# Fitting a nanobody to a helical patch on demethylmenaquinone methyltransferase

This site on demethylmenaquinone methyltransferase from Acidobacteriota posed a mixed chemical problem. A helix presented valine, phenylalanine and glycine beside two histidines, with lysine, arginine and aspartates nearby. A binder had to cover the nonpolar surface while leaving the polar groups either paired or in water.

Target sequence: MTDQATAYAGPIPAQYDDKLRPMFFEPYARDIVSRMPSTATRVLEVAAGTGIVSRALLRALPPTASLMVTDLQPGMLDVAAAAIGNDPRVEIRQADALSLPFGDAQFVVVCQFGVMLFSDKIAGLREIRRVLTPGGAFLMNTWGSLEDNPVAGSAHEEMARAFPDAPPQFLSIPFGLHDAGVITGFLHHAGFSYVQSAVVECTAESRSAHAAAMGVLCGTPLFTQLQQRGVDDPRRLVDVVAARLAREGGFAPMRLPMKALVFTAQ

Starting nanobody: EVQLQASGGGLVQAGGSLRLSCAASRSIESFILSGWYRQAPGKQRELVASISRRDSKYYPDSVKGRFAISRDNAENTVYLQMNSLKPEDTAVYYCNTISGDYRRFWGQGTQVTVSS

In silico complex, binder last:
């Protein structure tokens, strides 16, 4: 995705890393890294964001391995670079998944919650297939639906209530690609012949319902969509979402279910 | 809404051929993927062919080389040519499309029966 509807820019990366990383992304980072082949020595991360999987990979990879960390958004990579620090195994590079700046047959590839944001899913997956080492693995995950993920689902519904004539639609994007058959079809058309999938259920835990709401409204491009609707200060809307999340999953901590699909492809 | 009408099933001898058609109620150029699934009694529904908007094609090993998927954008129709049919190809065949918002739509089934 290359338009403003999916851009993680401005103040968004800091809120994403502070609020969404522990609640949404760390449990799935642990899961996806646990699936890495023990023989992986040259790893490419696509759509690395603020480096959540990158850090988990570095804890698991041997000293002789290399990790190429990429994302389309320079602001996300700034946070990732700061969080990773100076690790000699790591190179960080801005890259578009639809046109990866690497030669053929180089990597084992990981992409956590990124494919839903590609503007052309099959084209991006073909680039991943191209750079994949022969016999190597591609690991990816995607969110389940908004119904499966009530932190995001409740936020989405509250935004529709607040803006009935022009409901913000950002959350429909990351939570809109959740059919395993559809995703397997994309992988097949990208040249992957071996595809395995699993449903992974986790608990979305935030230190508070307010932190969870702040993360969703201000740590995603939904923040930009609110500004476009004349909302310069989102605190009122954050409070509305937080109150709902507190009723559903508790005030502090807030706990609600979440669901994702994980794929191993070759 | 997308409505799909599958047709072309029937009874055929082993080694024979059939051509299935799936007519769509709107332009098939808007679909990311279109395909055919089959379901034999007591078995799960399985994919047998898919075609992308850019004309890439996929077949599982069980039908590769025997089945061919194609489309006609002017007629809003997706076809499945089935050659060298075997008794194990006997099933109800369903067409399927995936829209730009990743919603899946199914046609009614058409019975294919391959006698030995």
């Amino acid at each position: 995705m290359t338009d403003q509807a999916t851009a993680y820019a401005g103040p968004i990366p800091a809120q994403y890393d502070d609020k969404l990383r522990p609640m949404f992304f760390e449990p799935y980072a642990r899961d996806i890294v646990s699936r890495m082949p023990s023989t992986a020595t040259r790893v490419l991360e696509v759509a690395a964001g603020t480096g959540i999987v990158s850090r988990a990979l570095l804890r698991a990879l041997p000293p002789t391995a290399s990790l190429m960390v990429t994302d389309l958004q320079p602001g996300m990579l700034d946070v990732a670079a700061a969080a990773i620090g100076n690790d000699p195994r790591v190179e960080i590079r801005q890259a578009d998944a639809l046109s990866l700046p690497f030669g053929d047959a180089q990597f084992v590839v990981v992409c956590q919650f990124g494919v839903m944001l590609f503007s052309d899913k099959i084209a991006g997956l073909r680039e991943i297939r191209r750079v994949l080492t022969p016999g190597g693995a591609f690991l990816m995950n995607t969110w389940g639906s908004l119904e499966d993920n009530p932190v995001a689902g409740s936020a989405h519904e509250e935004m529709a209530r607040a803006f009935p004539d022009a409901p913000p639609q950002f959350l429909s994007i990351p939570f809109g690609l959740h059919d395993a058959g559809v995703i397997t079809g994309f992988l097949h058309h990208a040249g992957f012949s071996y595809v395995q999938s699993a449903v992974v259920e986790c608990t979305a835990e935030s230190r508070s319902a307010h932190a969870a709401a702040m993360g969703v409204l201000c740590g995603t491009p939904l923040f930009t969509q609110l500004q476009q609707r004349g909302v310069d200060d989102p605190r009122r809307l954050v409070d509305v979402v937080a109150a709902r999340l507190a009723r559903e999953g508790g005030f502090a901590p807030m706990r609600l279910p979440m669901k994702a699909l994980v794929f191993t492809a070759q | 809404e997308v409505q799909l009408q599958a047709s072309g099933g029937g009874l055929v001898q082993a080694g024979g051929s059939l051509r299935l058609s799936c007519a769509a109620s709107r332009s098939i150029e808007s679909f990311i993927l279109s395909g055919w699934y089959r379901q034999a009694p007591g078995k799960q529904r399985e994919l047998v062919a898919s075609i992308s908007r850019r004309d890439s094609k996929y077949y599982p090993d069980s039908v590769k080389g025997r089945f061919a998927i194609s489309r006609d954008n002017a007629e809003n129709t997706v076809y499945l040519q089935m050659n060298s049919l075997k008794p194990e190809d006997t099933a109800v065949y369903y067409c399927n499309t995936i829209s730009g918002d990743y919603r899946r739509f199914w046609g009614q089934g058409t019975q294919v029966t391959v006698s030995s």

All structures and binding effects here were computed, and would need confirming by experiment. Numbering is sequential along each chain, not by an antibody scheme.

In the starting model, the nanobody's I32 and L33 (CDR1) and Y102 (CDR3) converged on target F186, while S50, S56 and Y58 (CDR2) surrounded target H189. A script chose the mutations, applying each set to the best design so far, called the template.

## Trial 1: I32H+I98K+R104F

With I32H+I98K+R104F, the modelled interaction became far weaker. In the template, I32 and I98 had rested on target F186 and V182 respectively, and R104 had formed a salt bridge with target D179. The variant could not be placed reliably, but a charged lysine against valine was one plausible liability.

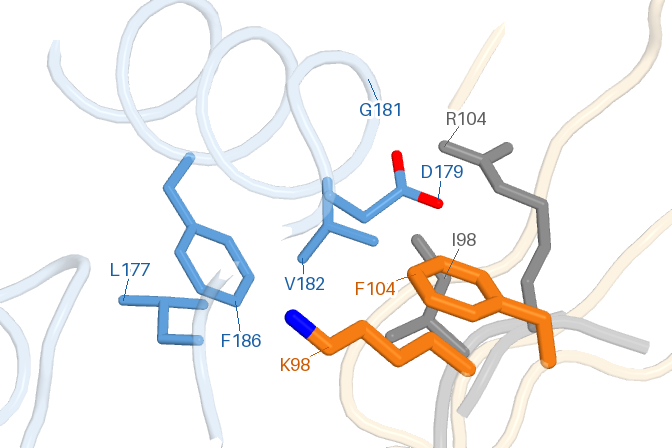
R104F and I98K overlaid on the template pose near target D179, V182 and F186, with old side chains gray, new ones orange and target residues blue. The close-ups each come from a single predicted structure, whose polar contacts are dashed; only those that persist from model to model count as bonds in the text.

## Trial 2: S52I+K57S

S52I+K57S was predicted to bind much more weakly. Both CDR2 residues had only grazed target H189, with S52 also near target I122. Such light contacts did not explain the loss of a credible pose, although a branched isoleucine may have lacked room.

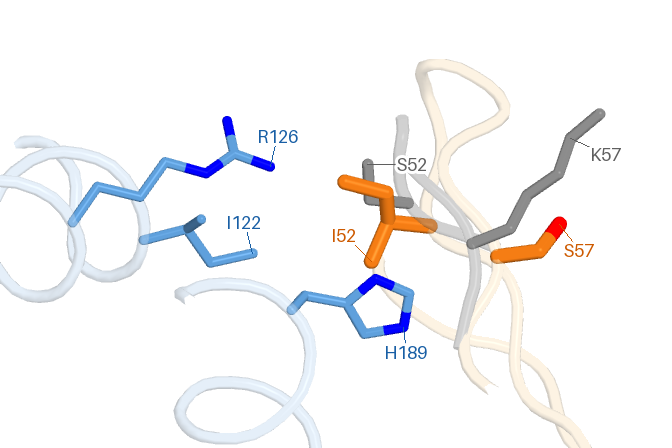
S52I and K57S beside target I122, R126 and H189.

## Trial 3: R54I+Y58N+I98V

Predicted binding was far worse for R54I+Y58N+I98V. The mutations removed the ring lying against target H188 and H189, shortened the side chain on target V182, and took a positive charge from near target D120. No dependable complex emerged, and these losses could not be separated.

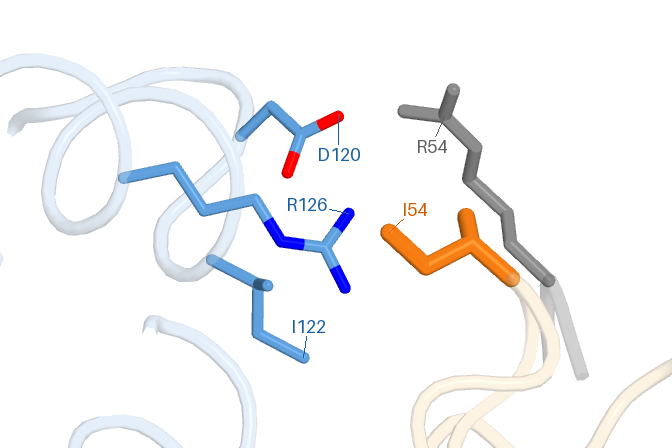
R54I overlaid on the template pose, with target D120, I122 and R126.

## Trial 4: R54Y+Y102G+R104E

R54Y+Y102G+R104E greatly weakened the modelled interaction. Binder Y102 had hydrogen-bonded to target K121 and lain against K121, L177 and F186, a space glycine could not fill. The arginines near target D120 and D179 disappeared too. Losing the ring was a likely cost, though the variant's position was uncertain.

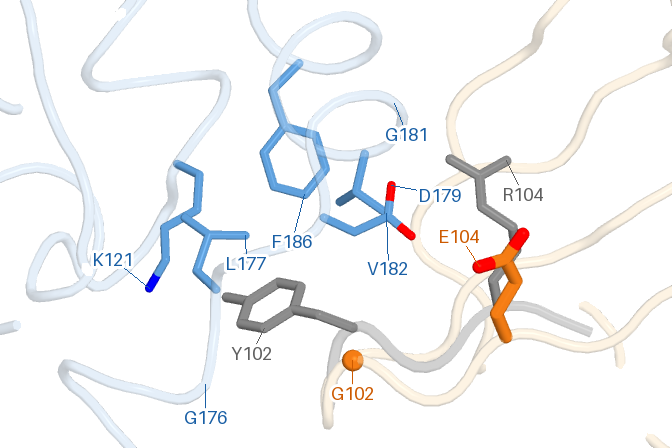
Y102G and R104E overlaid on the template pose, with target K121, L177, D179 and F186.

## Trial 5: L33E+Y58K+Y102R

The L33E+Y58K+Y102R variant was predicted to bind far worse. The original side chains had together covered target L177, G185, F186, H188 and H189. Every replacement was charged, so the cost of stripping away their water may explain why no convincing pose remained.

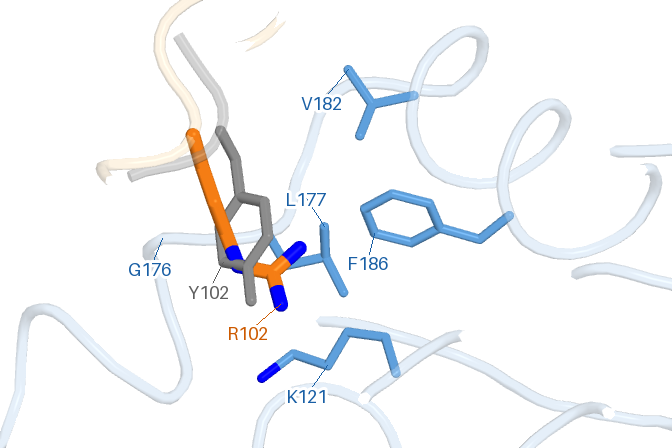
Y102R overlaid on the template pose among target K121, L177, V182 and F186.

## Trial 6: I32Q+Y102F

I32Q+Y102F was predicted to bind more tightly and became the template. Binder F102 kept the ring's contacts with target K121, L177 and F186 but gave up the hydrogen bond to K121, suggesting that the hydroxyl was dispensable. Binder Q32 still leaned on target F186, as glutamine's methylene groups allow. Either mutation could have supplied the gain.

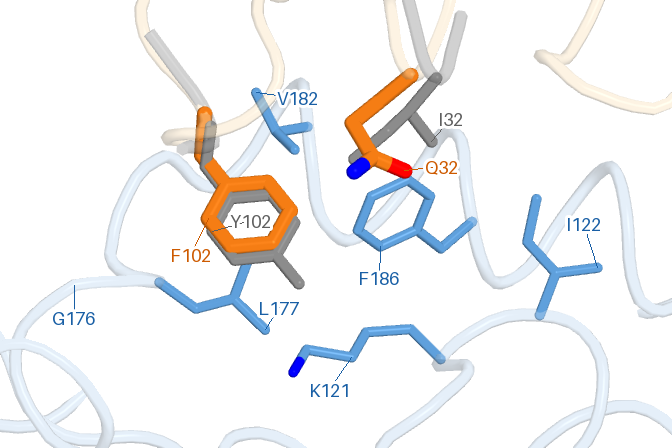
Y102F and I32Q with target K121, I122, L177 and F186.

## Trial 7: L33I+Y58W+F102G

The modelled interaction was much weaker after L33I+Y58W+F102G. Glycine again removed the ring from target K121, L177 and F186. Isoleucine moved the branch point facing target G185, and tryptophan enlarged binder position 58. Without a trustworthy pose, I could not tell whether those changes of shape added to the damage.

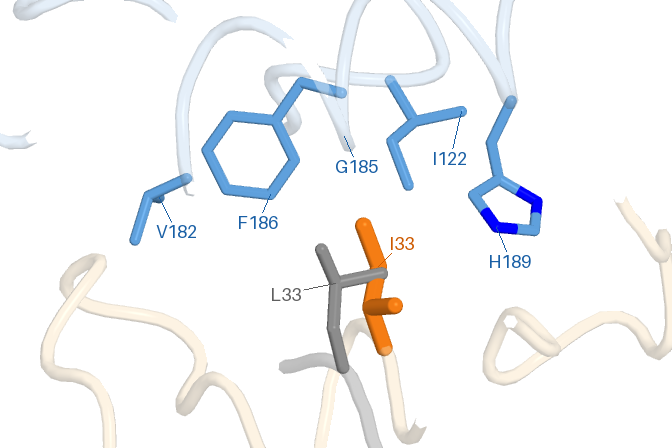
L33I facing target G185, F186 and H189.

## Trial 8: S52L+R54D

For S52L+R54D, the prediction was far weaker binding. In this template, S52 sat against target H189 and R54 formed a salt bridge with target D120. Aspartate would turn that attraction into repulsion, and leucine might crowd the histidine, though the variant's placement was too uncertain to confirm either.

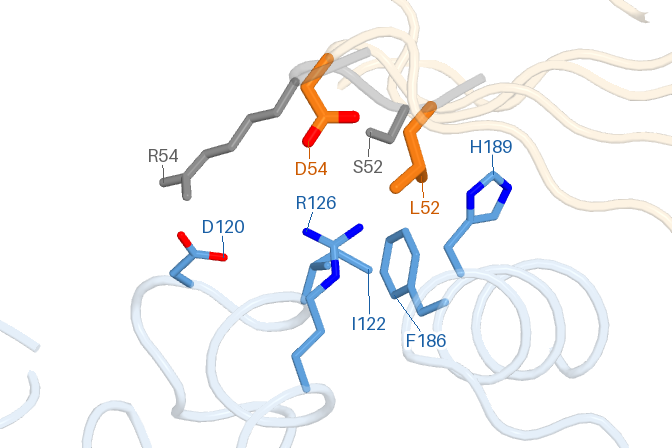
S52L and R54D near target D120, I122, R126 and H189.

## Trial 9: S50K+I98S

S50K+I98S made predicted binding much worse. Binder S50 had hydrogen-bonded to target H189, a short-range arrangement that a long lysine would struggle to reproduce. Serine at binder position 98 also offered target V182 less nonpolar surface. No well-defined complex was obtained.

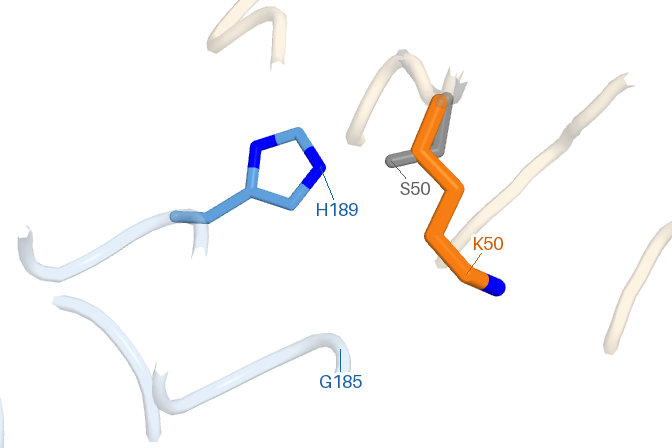
S50K overlaid on the template pose beside target G185 and H189.

## Trial 10: L33A+S50R+I98L

L33A+S50R+I98L was expected to bind far more weakly. Another long cation replaced the serine bonded to target H189, while alanine withdrew most of the side chain covering target G185 and F186. The pose was unresolved, and these drastic mutations obscured any effect of the milder I98L.

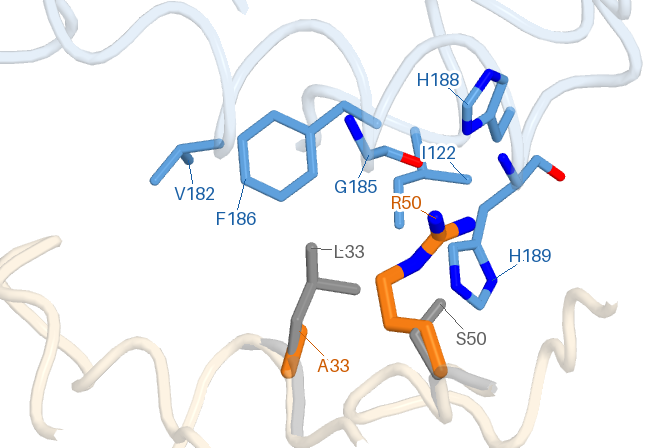
L33A and S50R overlaid on the template pose, with target G185, F186, H188 and H189.

## Trial 11: S52L+K57Q+R104H

S52L+K57Q+R104H left the modelled interaction far weaker, with no reliable pose. Histidine was unlikely to preserve the salt bridge to target D179, and leucine added bulk beside target H189. Every variant that enlarged binder S52 fared badly, consistent with a tight space, although that mutation never came alone.

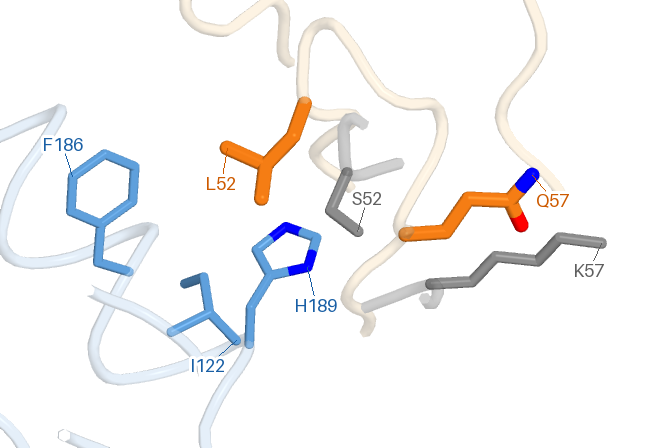
S52L and K57Q with target I122, F186 and H189.

## Trial 12: K57T+R103Q+R104E

With K57T+R103Q+R104E, the modelled interaction grew stronger, and all three mutations entered the template. Where K57 had brushed target H189, T57 made a backbone hydrogen bond to target R126. Binder Q103 only skimmed target V182. Binder E104 lay against target G181, exchanging the salt bridge for a like charge close to target D179.

Contacts changed elsewhere too. Framework Y37 hydrogen-bonded to target H188, framework L47 settled against the same histidine, and binder S50 added packing on target H189. Meanwhile, binder S56 lost its bond to target R126, and binder Y58 left H188. The new contacts may have outweighed the unfavorable charge pair, but no single mutation could be credited.

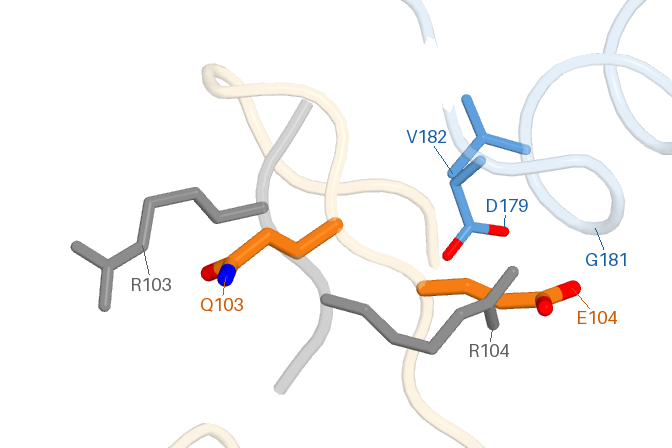
R104E and R103Q beside target D179, G181 and V182.

## Trial 13: G100S+F102N

G100S+F102N was predicted to bind worse. Binder position 100 made no lasting contact before or after. Binder N102 hydrogen-bonded to target K121 and the backbone of target M116 and I173, but lost the ring's contacts with V182 and F186. Binder L33 and I98 also left target G185, and binder Y37 lost its bond to H188. Here the new polar bonds apparently did not repay the losses.

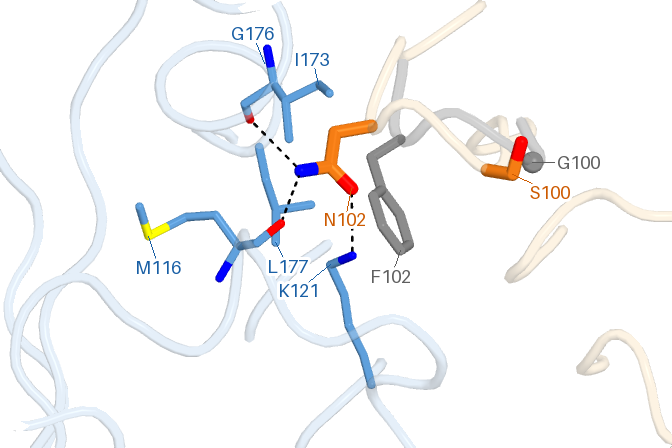
F102N and G100S near target M116, K121, I173 and L177, with the template overlaid on the new pose.

## Trial 14: S56D+D101L+F102N

Predicted binding weakened with S56D+D101L+F102N. Binder D56 traded serine's hydrogen bond to target H189 for a salt bridge with target R126, L101 reached target I173, and N102 repeated its polar bonds. The nanobody shifted, pairing its R45 with target D179 but losing the framework contacts on target H188 and T57's bond to R126. Even new salt bridges seemed insufficient compensation.

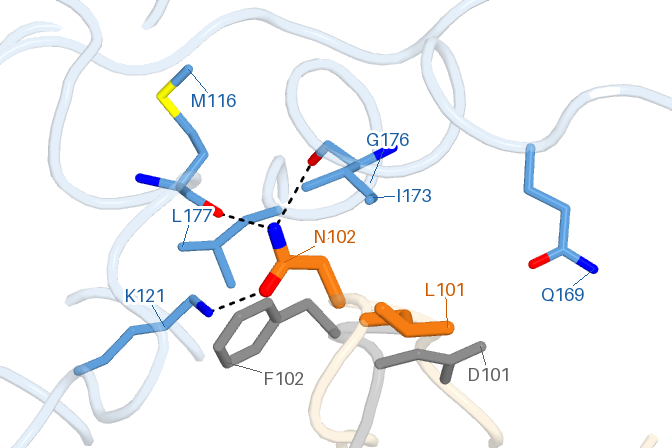
F102N and D101L near target M116, K121, Q169 and I173, with the template overlaid on the new pose.

## Trial 15: G100S+D101L+F102N

G100S+D101L+F102N left predicted binding essentially unchanged, so the template stayed. Binder N102 made the same hydrogen bonds, while S100 and L101 touched the target only lightly. In a shifted pose, binder Q32 engaged target K121 and binder Y37 met target G181, as the framework released target H188.

This variant differed from trial 13 only by D101L, so leucine apparently offset that deficit, perhaps through the shift, since its own contacts were slight. A ring at binder position 102 was therefore not indispensable in every setting.

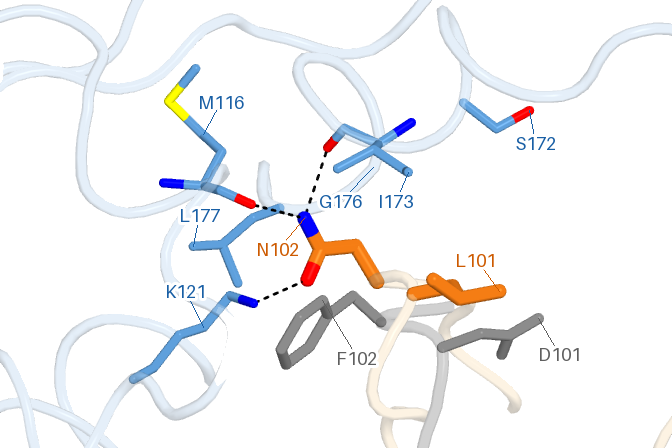
F102N and D101L near target M116, K121, S172 and I173, with the template overlaid on the new pose.

## Trial 16: S56D+D101L+E104Q

S56D+D101L+E104Q was predicted to bind much more weakly. Binder Q104 removed the like charge near target D179 but made only glancing contacts, and L101 found no steady partner. Binder D56 again paired with target R126 instead of H189. The pose moved, letting binder Q32 bond to the backbone of target S119 and K121, while the framework left H188 and S50 lost its packing on H189. A loosened hold on these histidines may have contributed, but trial 15 tolerated similar losses, so the size of the drop remained unexplained.

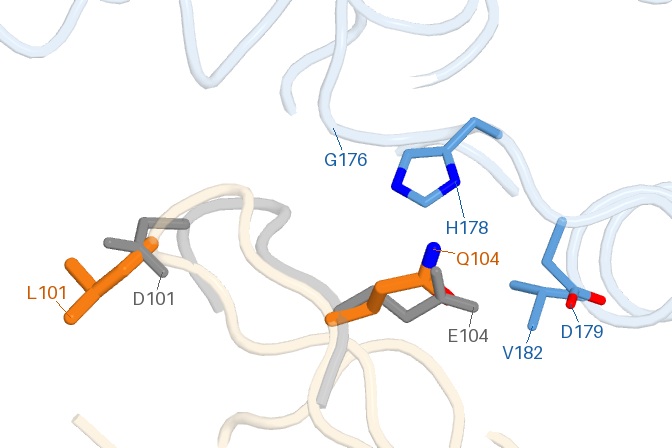
E104Q and D101L with target G176, H178, D179 and V182, with the template overlaid on the new pose.

## The final design

The best design came from trial 12 and carried I32Q+K57T+Y102F+R103Q+R104E. It had a confidently modelled interface and was predicted to bind far better than the starting nanobody.

Final sequence: EVQLQASGGGLVQAGGSLRLSCAASRSIESFQLSGWYRQAPGKQRELVASISRRDSTYYPDSVKGRFAISRDNAENTVYLQMNSLKPEDTAVYYCNTISGDFQEFWGQGTQVTVSS

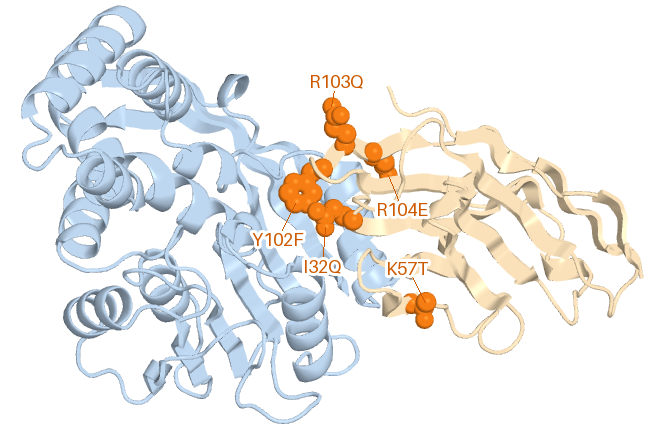
The final complex, with the target pale blue, the binder pale orange and side chains that differ from the start as orange spheres.

## What this target wants from a binder

The predictions favored nonpolar cover over target L177, V182, G185 and F186, supplied by binder L33, I98 and F102, with Q32 alongside. Around target H189, they favored small serines at binder positions 50, 52 and 56, plus tyrosine at 58. Framework Y37 and L47 held target H188, while binder R54 paired with target D120 and T57 bonded to target R126. A salt bridge to target D179 was optional.

The predictions disfavored variants with charge at binder positions 33 or 98, bulk at 50 or 52, aspartate at 56, or glycine or arginine at 102. Because mutations came in groups, these were inferred preferences. Overall, the models favored preserving the nonpolar core and the fit around both histidines over simply adding hydrogen bonds or salt bridges.